# Reading the interface between a minibinder and a phasin

The starting design was a 64-residue minibinder whose two helices lay against a helical surface of the target, a phasin protein from Sulfitobacter.

Target sequence: MSTTEKPTDLAPSMVKLMKSMQGNGLHAPSISGADWMEAMIEMGNEMLNFTADRIKEDVDTQQKLLKAKEITDVQKIQTAFFQKAMDDYAAEYARLLDIGKSLMDKPQAHTVPV

Starting binder sequence: DRARILRRLRRLLRALYRAVEEMKNQGEREREEGELDETGGQRFFAIPALVGATMYADFMLIFV

Structure prediction before any mutation:
Amino acid sequence: MSTTEKPTDLAPSMVKLMKSMQGNGLHAPSISGADWMEAMIEMGNEMLNFTADRIKEDVDTQQKLLKAKEITDVQKIQTAFFQKAMDDYAAEYARLLDIGKSLMDKPQAHTVPV
Amino acid sequence: DRARILRRLRRLLRALYRAVEEMKNQGEREREEGELDETGGQRFFAIPALVGATMYADFMLIFV
Repeated sequence: MSTTEKPTDLAPSMVKLMKSMQGNGLHAPSISGADWMEAMIEMGNEMLNFTADRIKEDVDTQQKLLKAKEITDVQKIQTAFFQKAMDDYAAEYARLLDIGKSLMDKPQAHTVPV
Repeated sequence: DRARILRRLRRLLRALYRAVEEMKNQGEREREEGELDETGGQRFFAIPALVGATMYADFMLIFV
């Protein structure tokens, strides 16, 4: 209850404190070493799976380019490949950010522990 | 020529795929054996290197 009307009289350190309290219902205290290790392992696994998927796309494109008969076919293949690659990298960036956010938002897996 | 570059890229891609699968297998062995001390930290740098090599292959395929 004491935090409800503090904004009218804020100092910079009180703003920091209020931001910490803002995470009260969703953010557990400090990150443990075990939680950090789990996040690093999850990010590593995600990056390895992403890399494997990209390599499959690269192999497919390399084979299409070897079979291409006309320059317009090459241009179409490369354009589709570029668009897919950009989408894939953007999605991977977002997934890695989600893993990092889950580390900070992980009070106890907060959902159902079972 | 283009065909030669593409065949070199095929060799690179096969090597990268083997390296990625090896890294996955290493991670599983370390997790099962519980040896995640300094050795796990050193392999952590190898994963970004594999991502970088794959980005290079992406770049080459766009411009070949």

All structures and binding outcomes here were computational estimates, and none was measured.

The binder's first helix ran along the target from L66 to L48, presenting L6, L13, L16, Y17, V20 and M23. On its second helix, F44, I47 and V51 covered the target's M40 to L48 stretch, while L61 and I62 lay near the target's F81. Between these patches, binder D58 made a salt bridge to target R54 and a hydrogen bond to target Y89.

Each design carried substitutions in the binder and was compared with its parent sequence, the best found up to that point.

## The first helix and its neighbors

With V20M/M23L, predicted affinity was essentially unchanged. Binder M20 traded target L48 for A52 while keeping T51, and binder L23 rested on target L48 as the methionine had. These nonpolar replacements seemed to do much the same job, and the starting design remained the parent sequence.

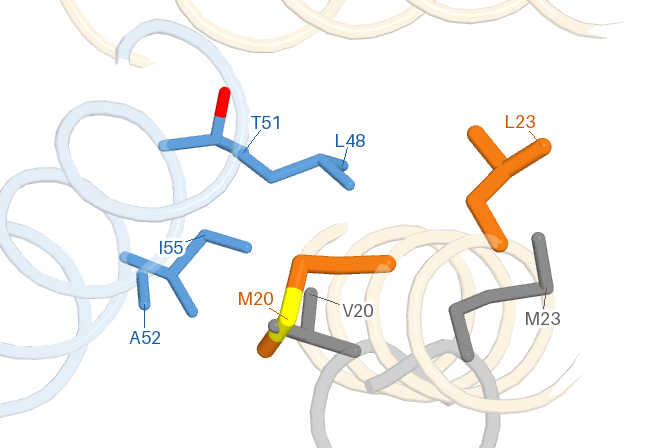
V20M/M23L beside target L48, T51, A52 and I55, with old side chains gray, new ones orange and target residues blue. Throughout, dashed lines are the polar contacts of just the one model drawn; the text goes by what most predictions agree on, which may be fewer bonds.

Y17D/K24Q/M55W/L61T was predicted to impair binding severely. In the parent sequence, these positions had touched target I55, N49, Y89 and F81, respectively, among others. The design could not be placed reliably on the target, so its new contacts were unknown and no substitution could be singled out.

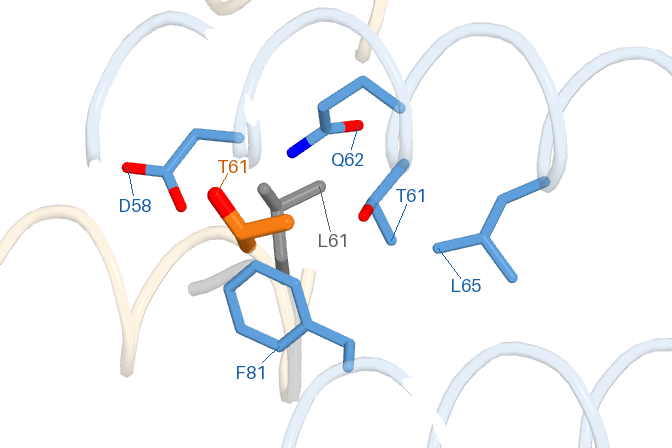
L61T with target D58, T61, Q62, L65 and F81.

Predicted affinity fell sharply with L6Q/V20W/F63S/V64S. Binder Q6 hydrogen-bonded to target Q62 but gave up the leucine's packing on L65 and L66. Bulky W20 reached target A52, yet binder L13 and Y17 lost target I55. The serines replaced residues that had only grazed the target. Poorer nonpolar packing along the first helix was a plausible cause.

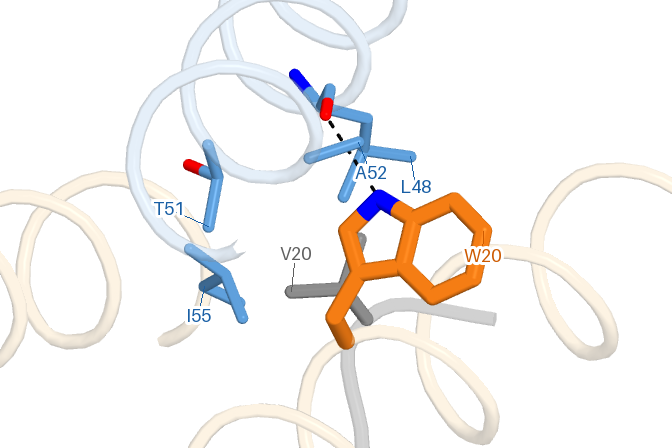
V20W with target L48, T51, A52 and I55.

A3D/R10Y/R31I/M55F left the predicted stability of the complex about the same. Binder D3 settled against target L66, Y10 added target V59, and F55 kept target Y89, while I31 had no lasting contact. The added packing brought no clear benefit, and the parent sequence stayed.

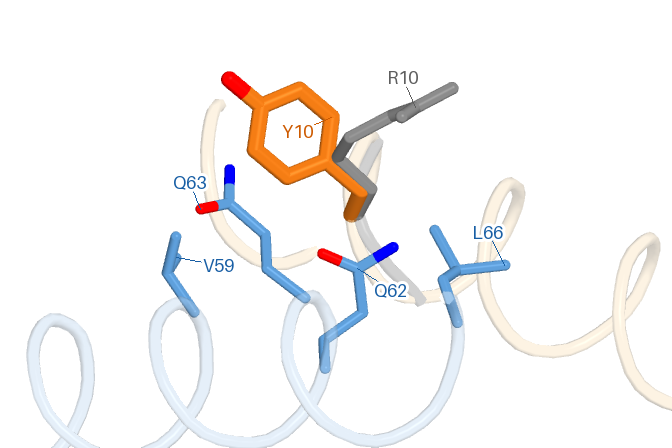
R10Y with target V59, Q62, Q63 and L66.

## The second helix, from target M37 to Y89

P48M/V51F was predicted to improve binding. Binder P48 had only brushed target M47, whereas methionine packed against it. Binder F51 kept M47 and extended to target F50 and Y89. The larger side chains probably filled this hydrophobic patch better, and removing a proline may have steadied the helix. Both substitutions entered the parent sequence.

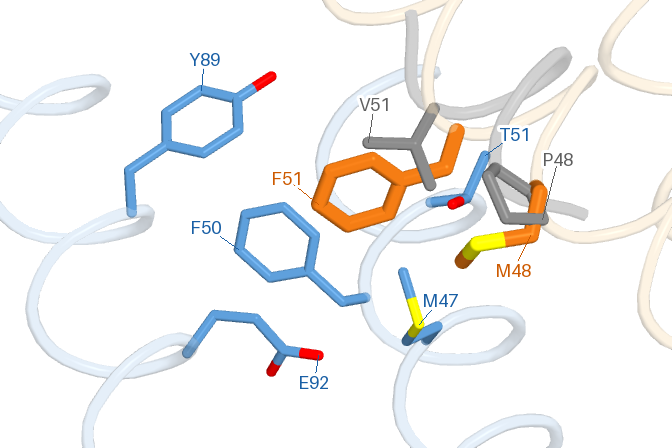
P48M/V51F with target M47, F50, T51, Y89 and E92.

L13F/F44H/F51V/I62V was predicted to destabilize the complex greatly. Returning binder position 51 to valine gave up target F50 and Y89, and the more polar H44 lost target G44, although it hydrogen-bonded to the backbone of M40. Binder F13 added target Q62, and V62 kept the isoleucine's partners. The result fitted a need for large nonpolar residues at 44 and 51, without isolating either.

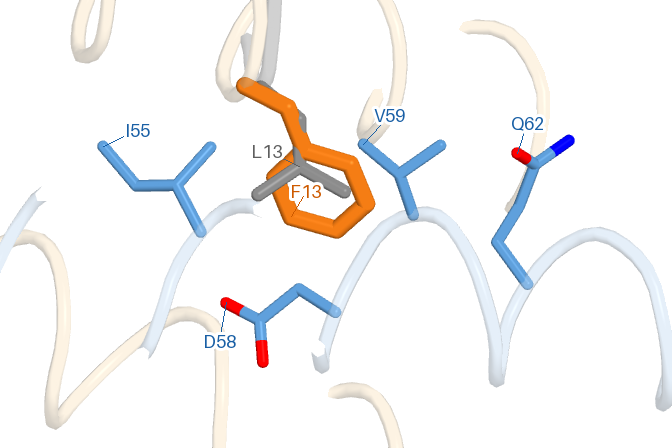
L13F with target I55, D58, V59 and Q62.

Predicted affinity rose with G40A/A49E/A57V/I62A. Binder A40 gained packing on target M37 and I41, V57 pressed against target D58, and E49 stayed out of contact. Despite its smaller size, A62 kept target F81, F82 and the backbone hydrogen bond to Q78. Binder V20 also gained target I55, and F44 gained target M47, suggesting a closer overall fit. All four substitutions were carried into the new parent sequence.

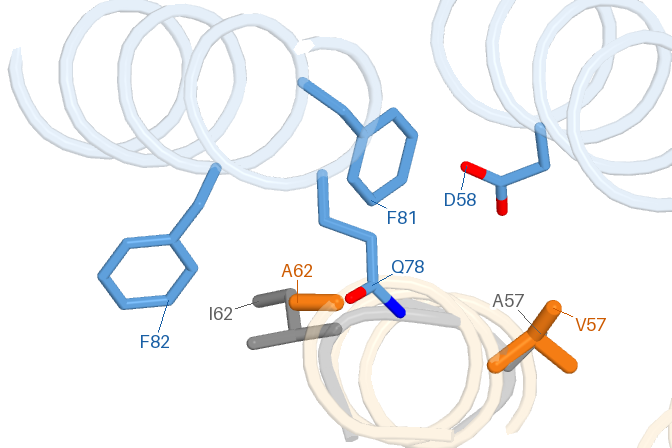
A57V/I62A with target D58, Q78, F81 and F82.

L16I/A62S was predicted to impair binding. Binder I16 still touched target I55, but S62 lost target F81, and the newly gained contacts of binder V20 and F44 disappeared. A hydroxyl may have suited the aromatic patch poorly, or the branched isoleucine may have disturbed the first helix. The parent sequence was retained.

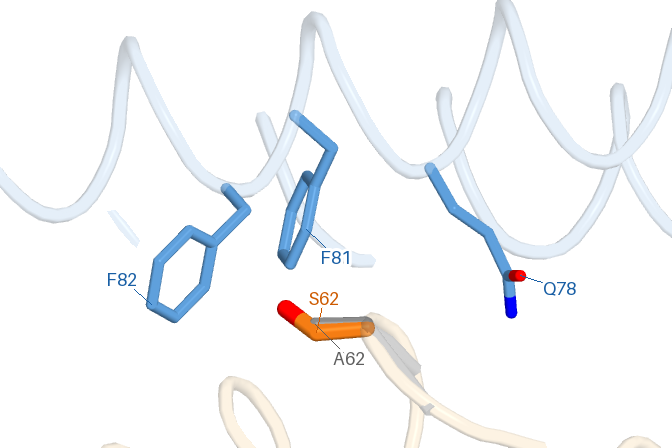
A62S with target Q78, F81 and F82.

R10G/R31L/L36G/G41P made little difference to predicted affinity. The glycines loosened the binder's contacts with target Q62 and I41, and L31 made no lasting contact. Binder P41, however, packed on target A11, M37 and M40. Gains and losses may have balanced, and the design was not adopted.

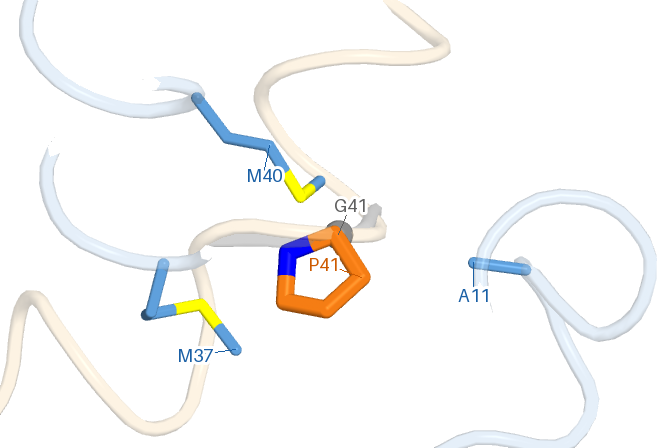
G41P with target A11, M37 and M40, the old binder laid onto the new pose.

A large fall in predicted affinity followed A40F/V57N. Binder F40 kept target I41 but exchanged M37 for M40, while polar N57 drew away from target D58. Binder T54 also lost target R54. The ring may have been too large for its site, or the valine's packing may have been missed; the design could not separate these explanations.

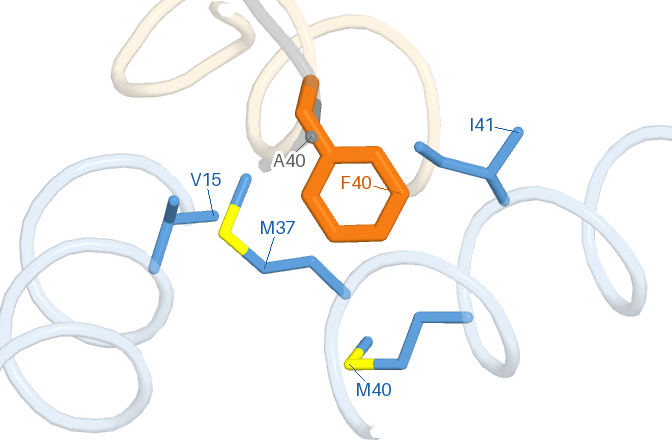
A40F with target V15, M37, M40 and I41, the old binder laid onto the new pose.

## Around target I55 and R54

R2P/L16Q was predicted to destabilize the complex. Binder position 2 lost only a glancing contact with target I71 and V74. Binder Q16 still met target I55, but set a polar amide against that hydrocarbon side chain, and binder V20 slipped off it. As with isoleucine, keeping the contact did not seem enough to reproduce leucine's fit.

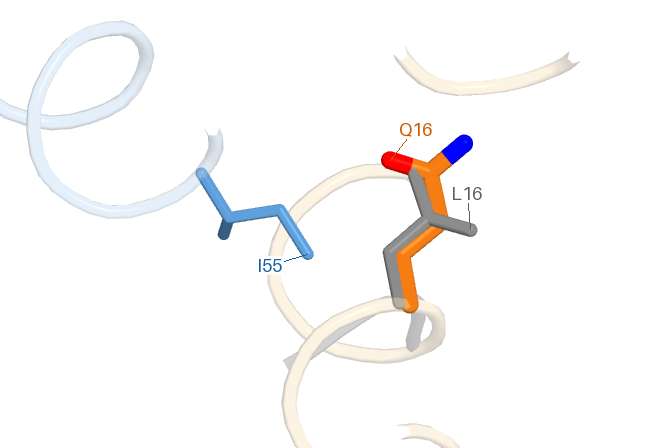
L16Q with target I55.

Predicted affinity also fell with R10Y/D58L. Binder Y10 again added target V59. Binder L58 reached target F82, A85 and M86 and removed a like-charge pairing with target D58, but sacrificed the salt bridge to R54 and the hydrogen bond to Y89. Since R10Y had appeared in a neutral design on an earlier parent sequence, losing the aspartate was the likelier cause.

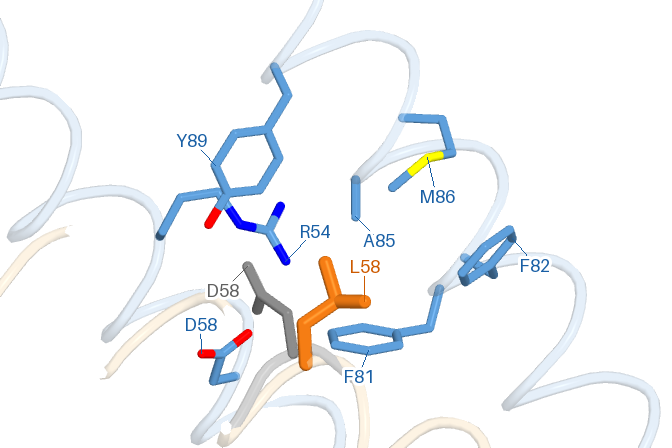
D58L with target R54, D58, F81, F82, A85, M86 and Y89.

L6T/L16W was predicted to impair binding drastically. Binder L6 had covered target L65 and L66, and L16 had covered target I55. No dependable bound arrangement emerged, so contacts could not explain the result, though threonine offered less nonpolar surface and tryptophan needed much more room.

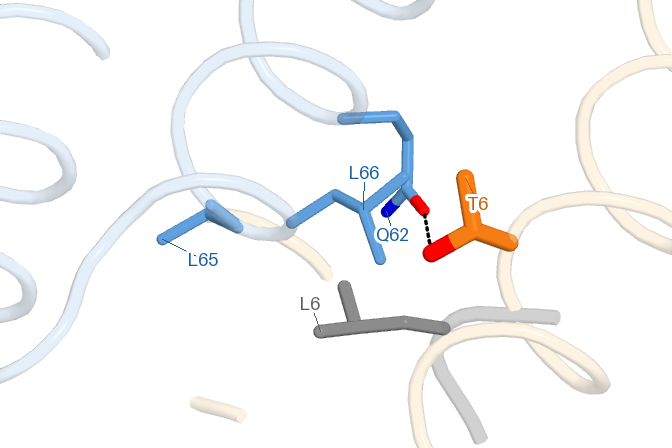
L6T with target Q62, L65 and L66.

## The target's M37 to L48 stretch and aromatic patch

With E33R/I47V, predicted affinity held roughly steady. Binder position 33 stayed clear of the target with either charge, and V47 kept the isoleucine's contacts with target G44, M47 and L48. A slightly smaller branched residue apparently sufficed, but the parent sequence was kept.

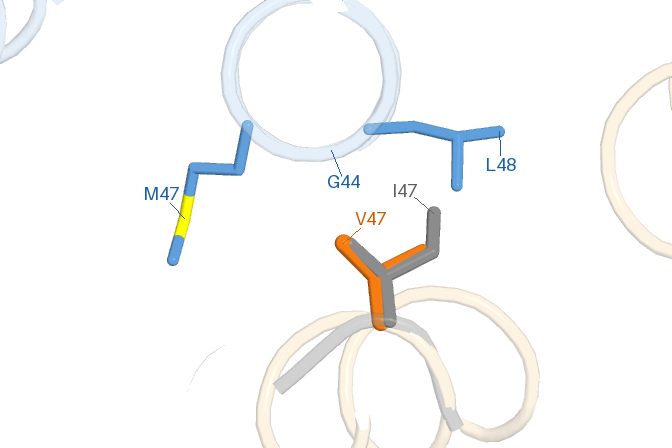
I47V with target G44, M47 and L48.

A40G/A62F was predicted to impair binding. Without its methyl group, binder position 40 lost target M37 and I41. Binder F62 kept target F82 and the backbone bond to Q78 but lost F81, and neighboring F63 lost target F82. Alanine appeared to fit better at one or both positions.

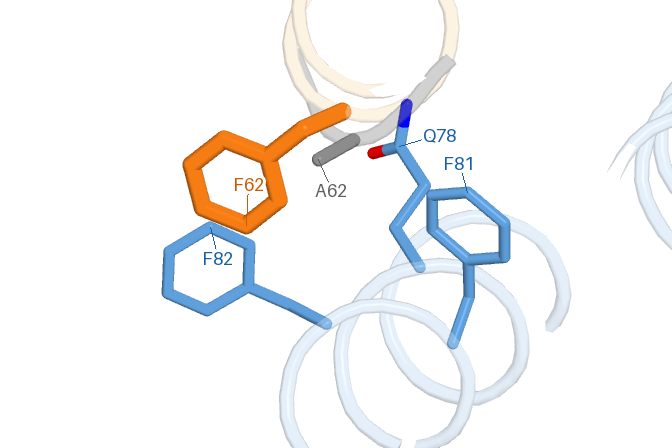
A62F with target Q78, F81 and F82.

Predicted affinity fell steeply with A40M/F51T/D58Y/F63Q, and the binder shifted on the target. Binder M40 and Q63 made no lasting contacts. Binder T51 left the target's M47, F50 and Y89 to hydrogen-bond with Q62, while binder Y58 lay on target T51 with no salt bridge. Removing several anchors together probably allowed the shift.

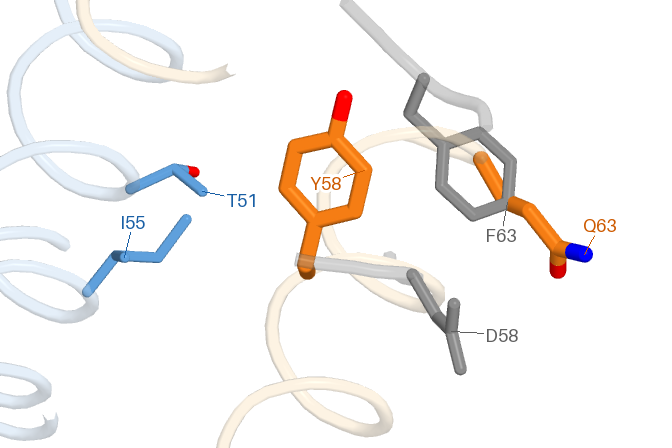
D58Y/F63Q with target T51 and I55, the old binder laid onto the new pose.

A3G/R10K/F44A/I47P was predicted to destabilize the complex substantially. Binder G3 lost a marginal contact, and K10 kept target Q62. Binder A44 no longer reached target M43, G44 or M47, and P47 also lost M47. The likely costs were an uncovered hydrophobic patch and a proline within the helix, where valine had been tolerated.

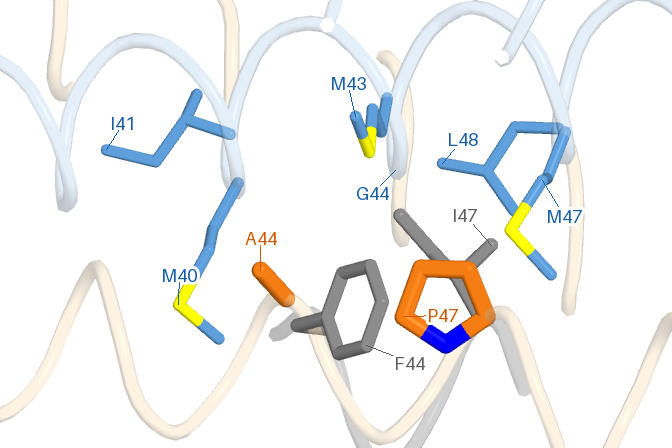
F44A/I47P with target M40, I41, M43, G44, M47 and L48.

R2K/R7L/L16E/R43F was predicted to impair binding markedly. Binder positions 2 and 7 had little contact before or after. Binder F43 could not make the arginine's hydrogen bond to target N45, though binder R31 picked one up. Binder E16 placed a charge against nonpolar target I55, which was probably costly, and the parent sequence again stood.

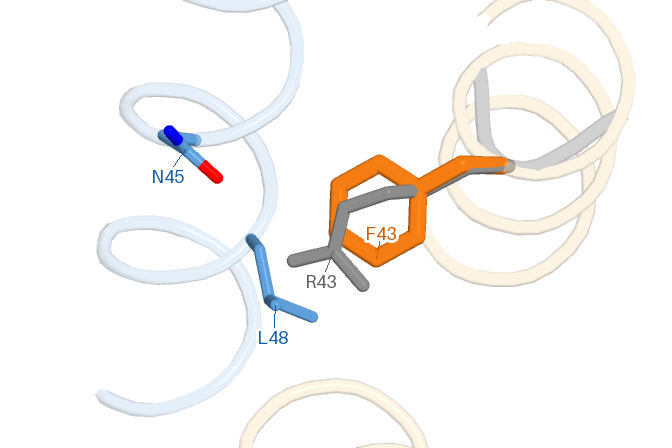
R43F with target N45 and L48.

## What this target wants from a binder

The best design combined G40A/P48M/A49E/V51F/A57V/I62A. Its interface was modelled with confidence, and its predicted affinity was far above that of the starting design.

Final binder sequence: DRARILRRLRRLLRALYRAVEEMKNQGEREREEGELDETAGQRFFAIMELFGATMYVDFMLAFV

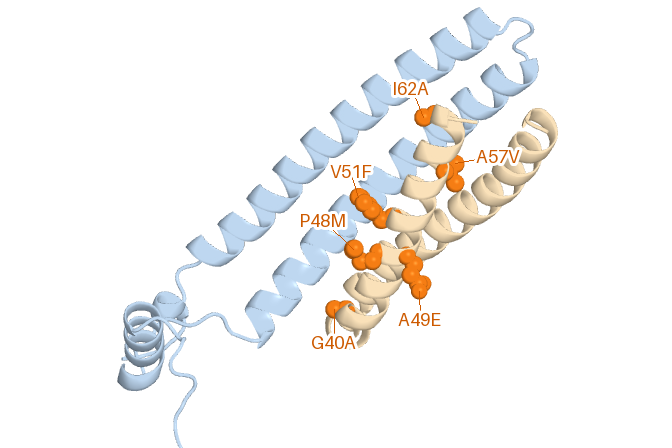
The whole final complex, with the target pale blue, the binder pale orange and side chains that differ from the start as orange spheres.

Because substitutions came in groups, the preferences at individual positions remained inferences. On the binder's second helix, the predictions favored large nonpolar side chains around target M47: phenylalanine at 44, methionine at 48, and phenylalanine at 51, reaching target F50 and Y89. Isoleucine or valine served at 47. They favored alanine at 40 and 62, against target M37/I41 and F81/F82, and valine at 57. Aspartate at binder position 58, paired with target R54 and Y89, was preferred even to a leucine that touched more of the target.

On the binder's first helix, the predictions favored leucine at 6 against target L65 and L66, and leucine at 16 against target I55; every design that replaced either had lower predicted affinity. Medium-sized nonpolar residues suited 20 and 23, while 10, 31 and 33 appeared more forgiving.

The predictions argued against polar or charged side chains on the hydrophobic patches, extra bulk at binder positions 16, 40 and 62, smaller residues at 44 and 51, proline at 47, and giving up the salt bridge at 58 for more nonpolar contact.